# Swapping side chains on a nanobody against a DUF4228 protein

The target is a DUF4228 domain-containing protein from Mesangiospermae.

Target sequence: MGGCISSRSSSTFNNIRVVHLNGYVEDFDYPFSVSQVTCNPNKYFLCTPAQLLSTCSMPLRADTQLQPGQVYFMLPYSTLQADVSQLDLVALARKLTAIAKTSRCKANFWLH

Starting nanobody, numbered sequentially along the chain: QVQLQESGGGLVQAGGSLRLSCTTSGLTYSIRTVSWFRQAPGEEREFVGAINAGSGRTDYADSVKGRFTISRDNAKNTFYLQMNSLKTEDTAVYYCAAVTIPGGDYRTDLDYWGQGTQVTVSS

A model of the two together, with the target as the first chain:
């Protein structure tokens, strides 16, 4: 789980990273809560990669404080529907994690 | 549902400095980018710079790079435009504006605008 340039140095990368289903990546440099970064909480929820692979506590609570250096996924509630298989969730987690690793460089404002 | 209000404009001599504030209220959690624009009389509105509200990363127009700095204060829901080494051609009404959609274009997808504040640079 290396950051881009900073993977070999101590504490040079502290950002919280949120990966959206469509591949957009957002970085936060302040320990905002889940409610502070979830733009449309009626349609989307935040979880960790590990929680996406778990069936028991997928959405993070609104008051949860996000942790520096951690990756989170912003996903539509349709992801929790019964017809979504565990294999589909594993593939999704793998895809979004790969995007998080390749899109972490600071040079990119949004993706510019 | 988001309101923005600029303040800090005024008259300043060339070579001087001025700091503008953009105070935000309402559904401030939805703000993803704050951008600054300016418009001189008879001219089209010009992009000045932007800050990502989450990461703090900034972008600047070439005409202001090295002279202007955008920053934020998360506790006060306020964004700043620090203008140094001001020139008479910096005279304009300055606006702050917000993108509220993740991935929105900070030059064109501005959903909410402030009323503007006048900056006049005299020689």
């Amino acid at each position: 789980m290396g950051g881009c340039i900073s993977s070999r140095s101590s504490s040079t990368f502290n950002n919280i990273r949120v990966v959206h289903l469509n591949g957009y990546v957002e970085d936060f440099d302040y320990p905002f809560s889940v409610s502070q970064v979830t733009c449309n909480p009626n349609k989307y929820f935040l979880c960790t990669p590990a929680q996406l692979l778990s069936t028991c506590s997928m959405p993070l609570r609104a008051d949860t404080q996000l942790q520096p250096g951690q990756v989170y996924f912003m996903l539509p509630y349709s992801t929790l529907q019964a017809d979504v298989s565990q294999l589909d969730l594993v593939a999704l987690a793998r895809k979004l994690t790969a995007i998080a690793k390749t899109s972490r460089c600071k040079a990119n404002f949004w993706l510019h | 549902q988001v309101q923005l209000q600029e303040s800090g404009g005024g008259l300043v001599q060339a070579g001087g400095s001025l700091r503008l504030s953009c105070t935000t209220s309402g559904l401030t959690y939805s703000i993803r980018t704050v951008s600054w624009f300016r418009q001189a009389p008879g001219e089209e509105r010009e992009f000045v710079g932007a800050i990502n509200a989450g990461s703090g990363r900034t972008d600047y127009a070439d005409s202001v790079k090295g002279r202007f700095t955008i920053s934020r204060d998360n506790a006060k829901n306020t964004f700043y435009l620090q203008m140094n080494s001001l020139k008479t051609e910096d005279t304009a009404v300055y606006y702050c504006a917000a993108v509220t959609i993740p991935g929105g274009d900070y030059r064109t997808d501005l959903d909410y605008w402030g009323q503007g504040t006048q900056v006049t640079v005299s020689s």

All structures and outcomes here are a structural model's predictions, plausible but untested by experiment.

## 1. N52L

N52L leaves predicted affinity about the same. The binder's Asn52, in CDR2, rests against the target's Phe109. Leucine might seem a good partner for an aromatic ring, but it finds no lasting contact. The pose shifts, and the binder's Pro102 leaves the target's Glu26. These contacts appear dispensable, and the starting sequence remains the working design.

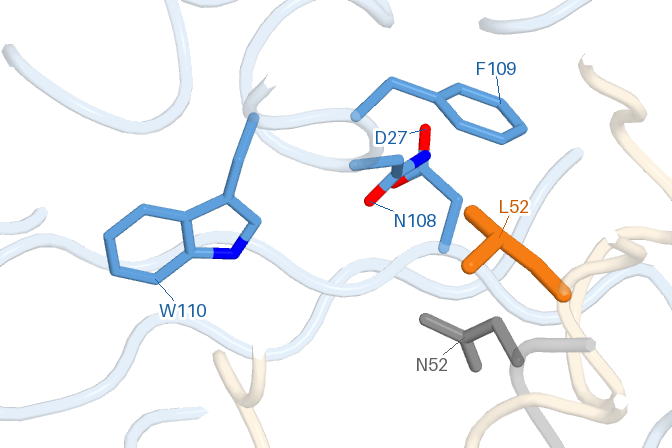
N52L near the target's Asn108, Phe109 and Trp110, with the old side chain gray, the new one orange and target residues blue. Throughout, dashed lines are the polar contacts of just the one model drawn; the text counts only contacts that most of the models share.

## 2. T33I + G54R + G104M

This candidate is predicted to bind far worse and is dropped. In the working design, Thr33 of CDR1 lies against the target's Phe109, Gly54 of CDR2 forms a backbone-to-backbone hydrogen bond with the target's Asp29, and Gly104 of CDR3 has no regular partner. All the replacements add bulk, so crowding is possible, but the candidate cannot be placed reliably and no single swap can be blamed.

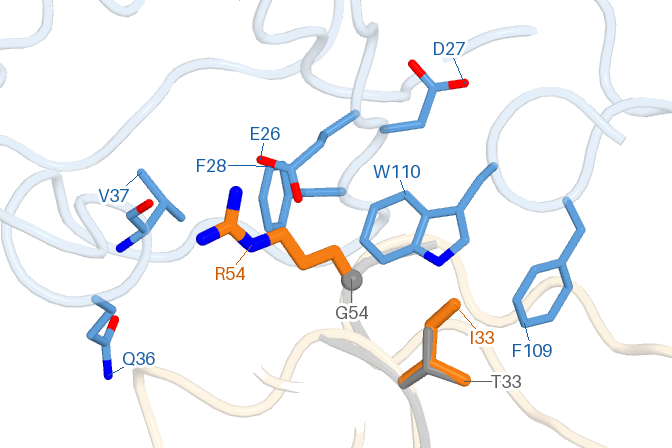
G54R and T33I laid onto the earlier pose, near the target's Asp27, Phe28 and Phe109.

## 3. Y29L + T33L + G103N

Predicted binding is much weaker, so these swaps are discarded. The binder's Tyr29, in CDR1, leans on the target's Gln36 and Cys39, its Thr33 meets the target's Phe109, and its Gly103, in CDR3, grazes the target's Tyr24. Leucine lacks tyrosine's flat face, and asparagine restricts a backbone more than glycine. Any of the swaps could matter, and the resulting pose is too uncertain to tell.

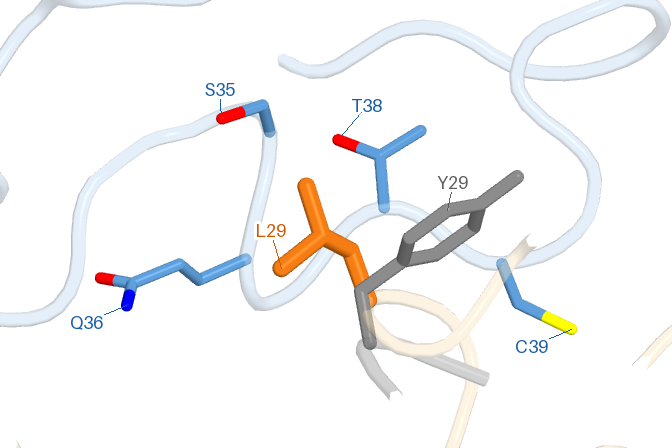
Y29L beside the target's Gln36, Thr38 and Cys39.

## 4. R32Y + S55R + G103E

The predicted effect is strongly negative, and the working design stands. Its Arg32, in CDR1, forms a salt bridge with the target's Glu26, hydrogen-bonds to the backbone of Val37 and touches Cys39. Tyrosine cannot supply that positive charge. The candidate also alters the binder's Ser55, whose backbone pairs with that of the target's Asp27, and Gly103. With no trustworthy pose, the lost salt bridge is only one suspect.

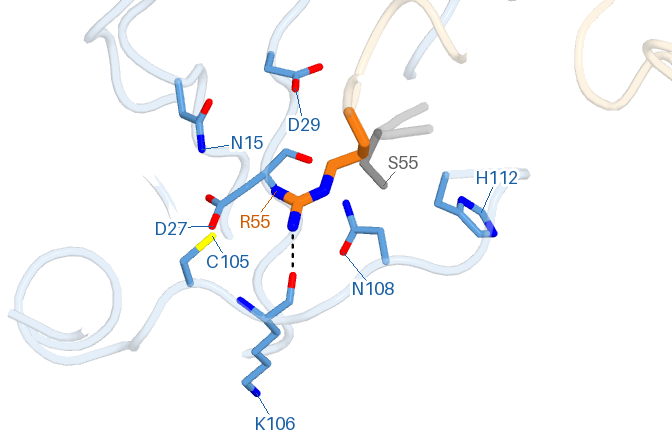
S55R near the target's Asp27, Asp29 and Lys106.

## 5. G103F

G103F alone is predicted to diminish binding sharply and is rejected. The binder's Gly103 only brushes the target's Tyr24, and phenylalanine yields no dependable pose, let alone ring stacking. Glycine may be needed because space is tight, or because CDR3 takes a backbone shape that other residues resist. A residue with little contact can still matter greatly.

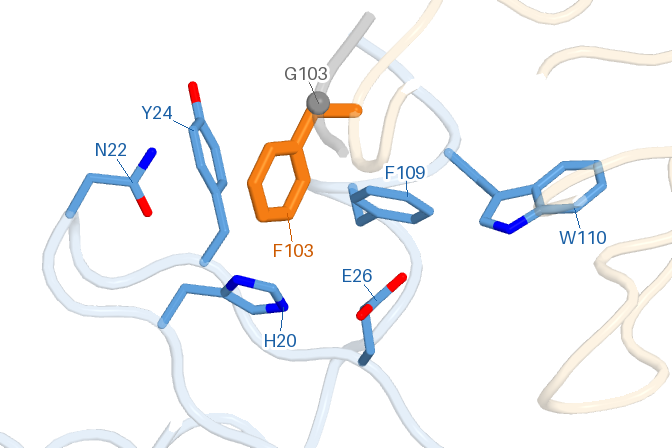
G103F near the target's His20, Tyr24 and Trp110.

## 6. G104W

Predicted affinity is lower with G104W, though the fall is smaller than with G103F. The binder's Gly104 has no stable contact to lose, and the tryptophan version's placement is uncertain. Contacts therefore do not explain the result, although a large ring could disturb the shape of CDR3. Glycine stays.

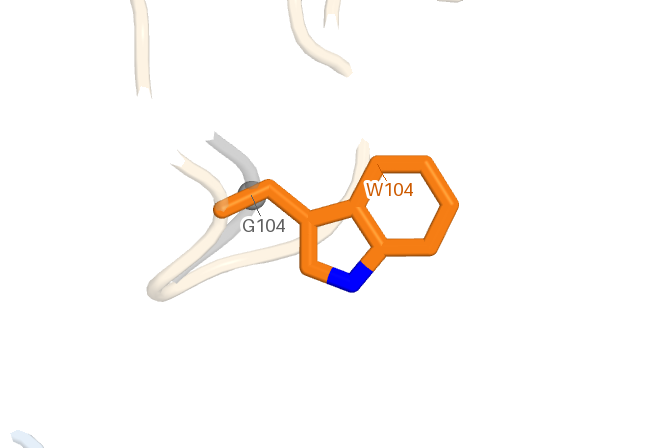
G104W, with no target residue close enough to draw.

## 7. R32W + N52M + Y106K

Together these swaps are predicted to bind much worse, and none is kept. The binder's Arg32 again gives up the charge that pairs with the target's Glu26. Its Asn52, against the target's Phe109, changes too, while Tyr106 of CDR3 trades a ring that meets the target's Phe109 and His112 for a flexible, charged chain. No convincing pose emerges to separate these effects.

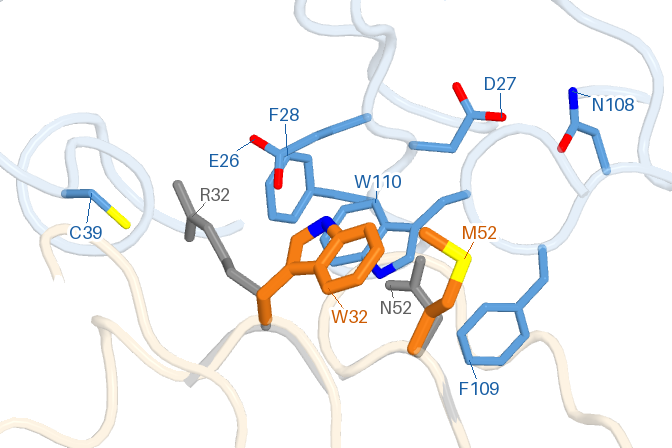
R32W and N52M laid onto the earlier pose, near the target's Glu26, Cys39 and Phe109.

## 8. D109N

D109N is predicted to boost binding and enters the working design. Neither aspartate nor asparagine at this CDR3 position holds a contact with the target, although the binder's Arg32 now settles against the target's Val37. The swap removes a negative charge while preserving size. That might suit a site containing the target's acidic Glu26, Asp27 and Asp29, or subtly adjust the loop, but the contacts give no direct explanation.

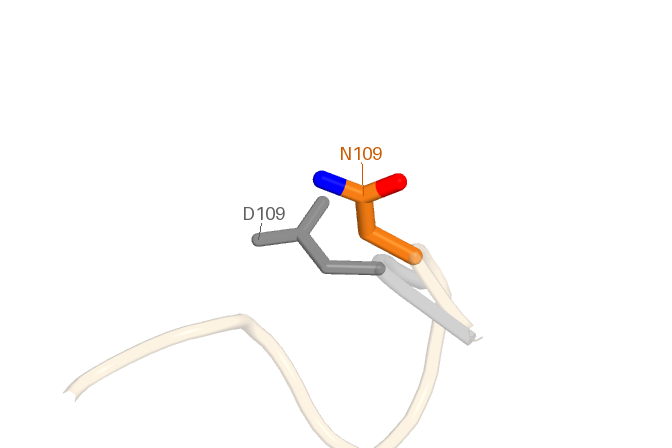
D109N with the old binder laid onto the new pose and no target residue close enough to draw.

## 9. G54M

Predicted binding is stronger with G54M, which is carried forward alongside D109N. Methionine keeps the backbone hydrogen bond to the target's Asp29 and reaches its Phe28 and Phe32. A flexible, nonpolar chain suits such rings, which probably contributes to the gain.

Elsewhere, the binder's Tyr29 reaches the target's Pro41 and its Arg57 reaches Ala107. Its Arg32 trades side-chain packing at the target's Val37 for Glu26, and its Ser55 loses the backbone bond to the target's Asp27.

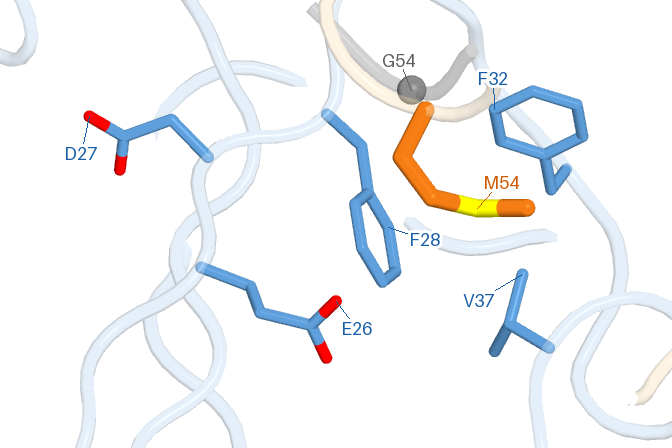
G54M near the target's Phe28, Phe32 and Val37.

## 10. I51N + S55H + G103W

Predicted affinity is far lower, and the swaps are set aside. In CDR2, Ile51 only skims the target's Phe109, and Ser55 now just brushes its Asp27 and Asp29. The backbone of the binder's Gly103 hydrogen-bonds to the target's Tyr24. The new pose is unreliable, but G103F suggests that a large ring at 103 could be enough to cause the loss.

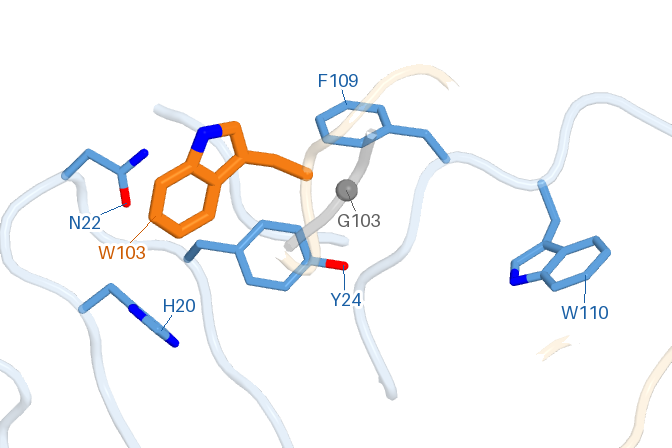
G103W near the target's His20, Tyr24 and Trp110.

## 11. R32E + S55G + G104S

This combination has a large negative predicted effect and is abandoned. R32E puts a negative charge where the binder's arginine paired with the target's Glu26, so repulsion is a reasonable guess. The binder's Ser55 and Gly104 make only glancing contacts, the latter with the target's Trp110, but changing them could alter loop flexibility. The model offers no credible arrangement in which to check either idea.

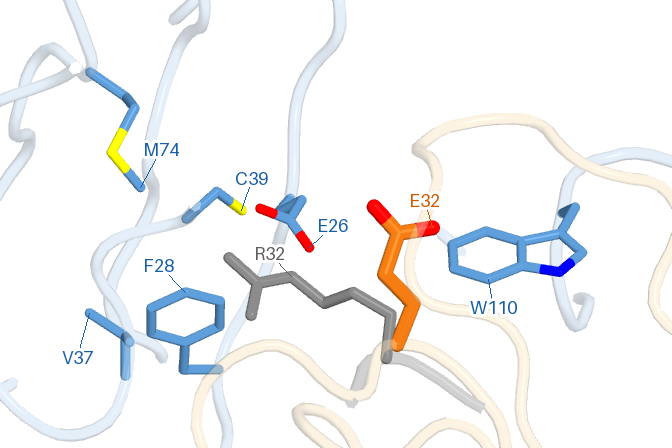
R32E laid onto the earlier pose, near the target's Glu26, Val37 and Cys39.

## 12. A53R

Predicted binding is essentially unchanged by A53R, so it is not adopted here. The binder's Ala53, in CDR2, grazes the target's Phe32, whereas arginine reaches far enough to hydrogen-bond to the backbone of Gln36. The binder's Tyr29, Arg57 and Pro102 gain contacts with the target's Cys39, Phe109 and His20, respectively, while its Ala50 leaves Phe109 and its Tyr106 leaves Trp110. The gains and losses may simply cancel.

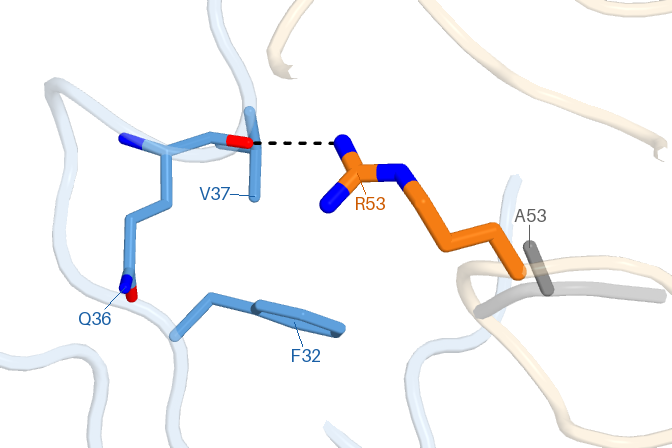
A53R beside the target's Phe32, Gln36 and Val37.

## 13. S55Y

S55Y is predicted to diminish binding severely, and serine stays. The binder's Ser55 sits lightly against the target's Asp27 and Asp29, and with tyrosine the model cannot settle on a pose. This isolated swap suggests that the CDR2 turn has little room for a ring. It also fits the losses of the combinations containing arginine or histidine here.

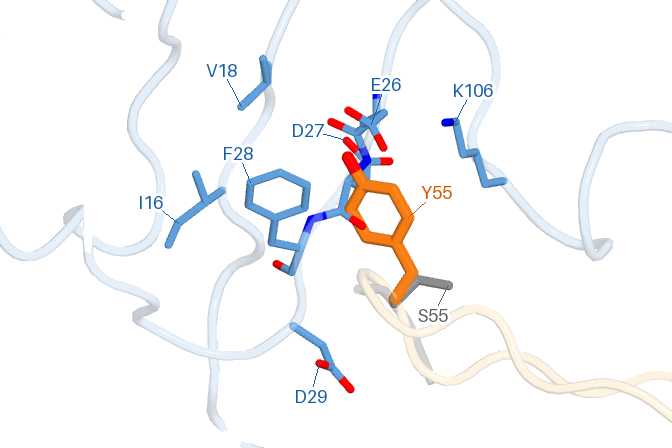
S55Y laid onto the earlier pose, near the target's Asp27, Asp29 and Lys106.

## 14. G56S + R57K + D59R

These CDR2 swaps make little difference to predicted affinity and are not retained. The binder's Ser56 hydrogen-bonds to the target's Asp29, which glycine only brushed. Its Lys57 merely skims the target's Phe109 and Trp110, whereas arginine bonded to the backbone of Lys106 and Ala107 and lay against Ala107 and Asn108. Binder position 59 moves from the target's Phe109 to Trp110.

The binder's Tyr29 also gains the target's Thr38 and Cys39, while its Pro102 loses Glu26 and its Tyr106 loses Phe109. The interface seems able to absorb this reshuffling.

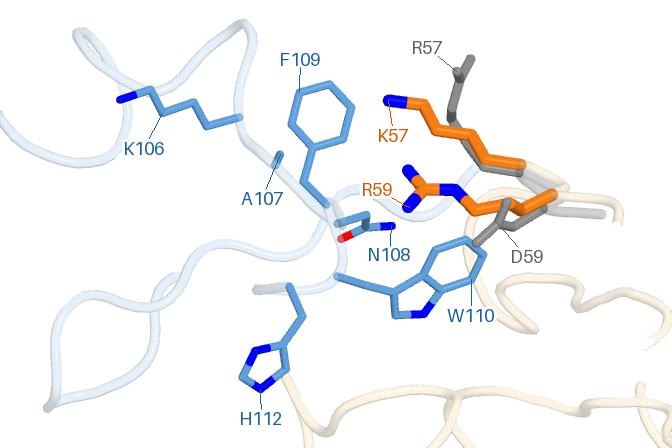
R57K and D59R near the target's Ala107, Phe109 and Trp110.

## 15. I31V + A53R + M54G

This candidate is predicted to bind better and becomes the working design, with D109N still in place. Position 31 of CDR1 has no persistent target contact as either residue. The binder's Arg53 again bonds to the backbone of the target's Gln36. Restoring Gly54 gives up the target's Phe28 and Phe32 but preserves the backbone bond to Asp29.

The binder's Ser55 recovers its backbone bond to the target's Asp27, its Tyr29 gains Cys39 and its Pro102 gains His20. Its Thr33 and Ala50 leave the target's Phe109, and its Arg32 packs less against Glu26 but keeps the salt bridge. Since A53R was neutral beside methionine, arginine may fit better beside glycine, but no swap can be credited alone.

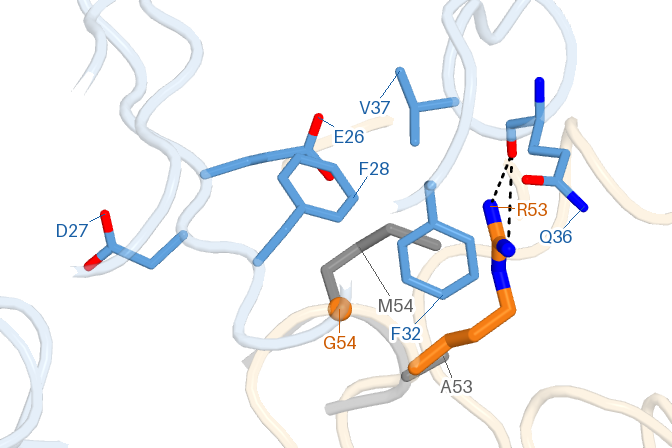
M54G and A53R near the target's Phe28, Phe32 and Gln36.

## 16. Y29F + R53E + G103A

Predicted binding is far weaker, and the working design is unchanged. The binder's Tyr29, against the target's Gln36, Cys39 and Pro41, loses only its hydroxyl, and Gly103, near the target's Tyr24, gains only a methyl group. Glutamate at 53 cannot donate arginine's hydrogen bond to the target's Gln36 backbone, and it adds negative charge near an acidic surface. The pose is doubtful and the cause remains open.

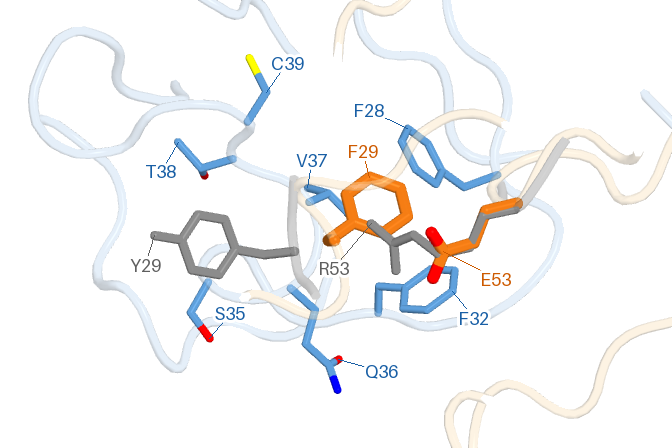
Y29F and R53E laid onto the earlier pose, near the target's Phe32, Gln36 and Cys39.

## 17. Y29K

On its own, Y29K is predicted to bind far worse, so tyrosine is kept. The binder's ring spans the target's Gln36, Cys39 and Pro41, an uncharged patch where lysine would offer a narrow chain and an unpaired charge. No reliable complex is predicted, but the result suggests that tyrosine's broad contact is important.

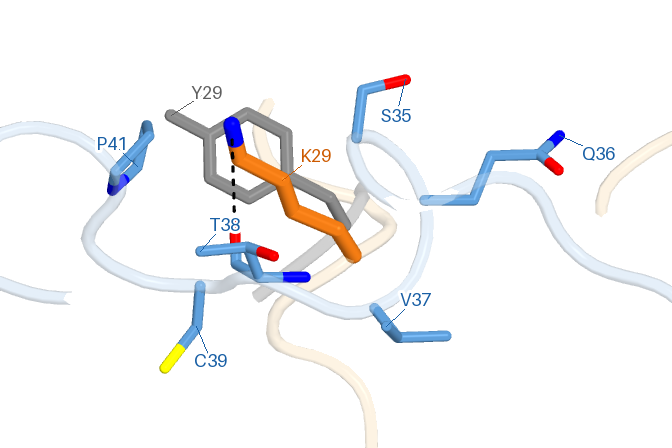
Y29K beside the target's Gln36, Cys39 and Pro41.

## 18. Y29I + T58V + G103Y

The predicted effect is again heavily negative, and the candidate is dropped. Isoleucine replaces the binder's ring against the target's Gln36, Cys39 and Pro41, while Thr58 of CDR2 has no consistent partner to lose. Tyrosine at binder position 103, near the target's Tyr24, resembles the damaging phenylalanine. With the placement unresolved, this candidate cannot show whether isoleucine alone would be tolerated.

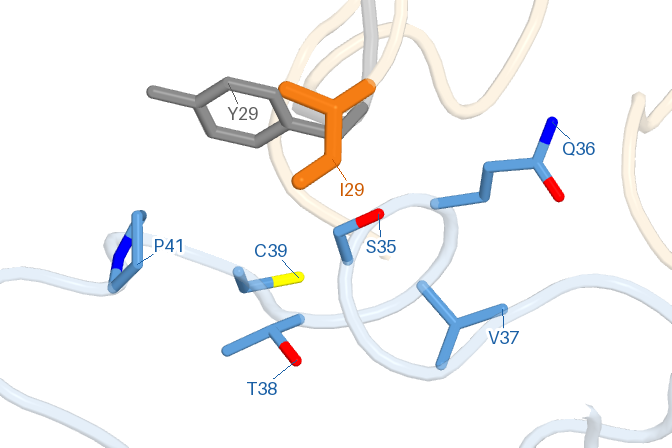
Y29I beside the target's Gln36, Cys39 and Pro41.

## 19. R32L

Predicted affinity is much lower with R32L, and arginine stays. Leucine still touches the target's Cys39 but cannot form the salt bridge to Glu26 or the hydrogen bond to the Val37 backbone. The binder's Arg53 takes over both and meets the target's Phe28, abandoning Gln36, while the binder's Tyr29 and Pro102 lose the target's Cys39. A neighbouring arginine apparently cannot fill in without costs elsewhere, which fits the losses of every candidate lacking Arg32.

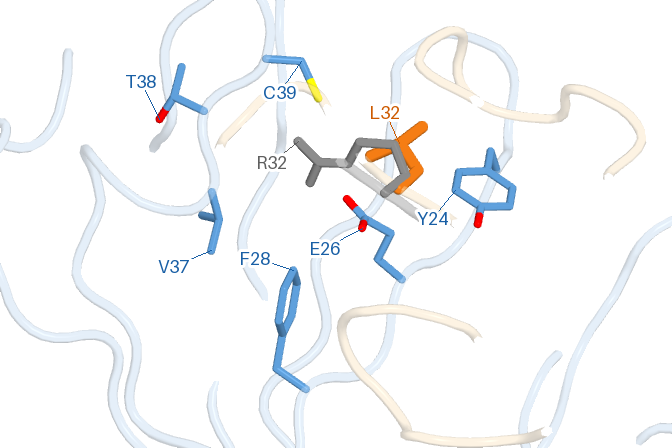
R32L near the target's Glu26, Val37 and Cys39.

## What this target wants from a binder

The best design overall is candidate 15, which differs from the start by I31V + A53R + D109N. It is predicted to bind far better than the starting nanobody, with moderate confidence in the modelled interface.

Final sequence: QVQLQESGGGLVQAGGSLRLSCTTSGLTYSVRTVSWFRQAPGEEREFVGAINRGSGRTDYADSVKGRFTISRDNAKNTFYLQMNSLKTEDTAVYYCAAVTIPGGDYRTNLDYWGQGTQVTVSS

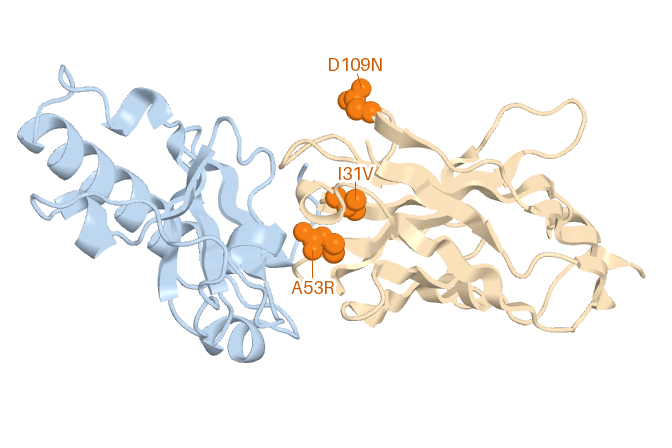
The whole final complex, with the target pale blue, the binder pale orange and side chains that differ from the start as orange spheres.

In CDR1, the predictions favor arginine at 32, pairing with the target's Glu26 and Val37 backbone, and tyrosine at 29, covering its Gln36, Cys39 and Pro41.

In CDR2, they favor backbone hydrogen bonds from positions 54 and 55 to the target's Asp29 and Asp27, with a small serine at 55. Methionine at 54 is favorable beside Ala53, while the best combination has Gly54 and an Arg53 that reaches the target's Gln36 backbone. The framework's Arg72 forms a salt bridge with the target's Asp29, and its Asn74 meets the target's Tyr30 and Phe32, though neither was varied.

In CDR3, Pro102 lies against the target's His20, Tyr24 and Cys39, and Tyr106 against its Trp110, but neither was tested alone. The predictions favor glycine at binder positions 103 and 104, and neutral asparagine over aspartate at 109.

The clearest things to avoid, according to the predictions, are removing Arg32, replacing Tyr29 with lysine, and putting aromatic rings at binder positions 55, 103 or 104.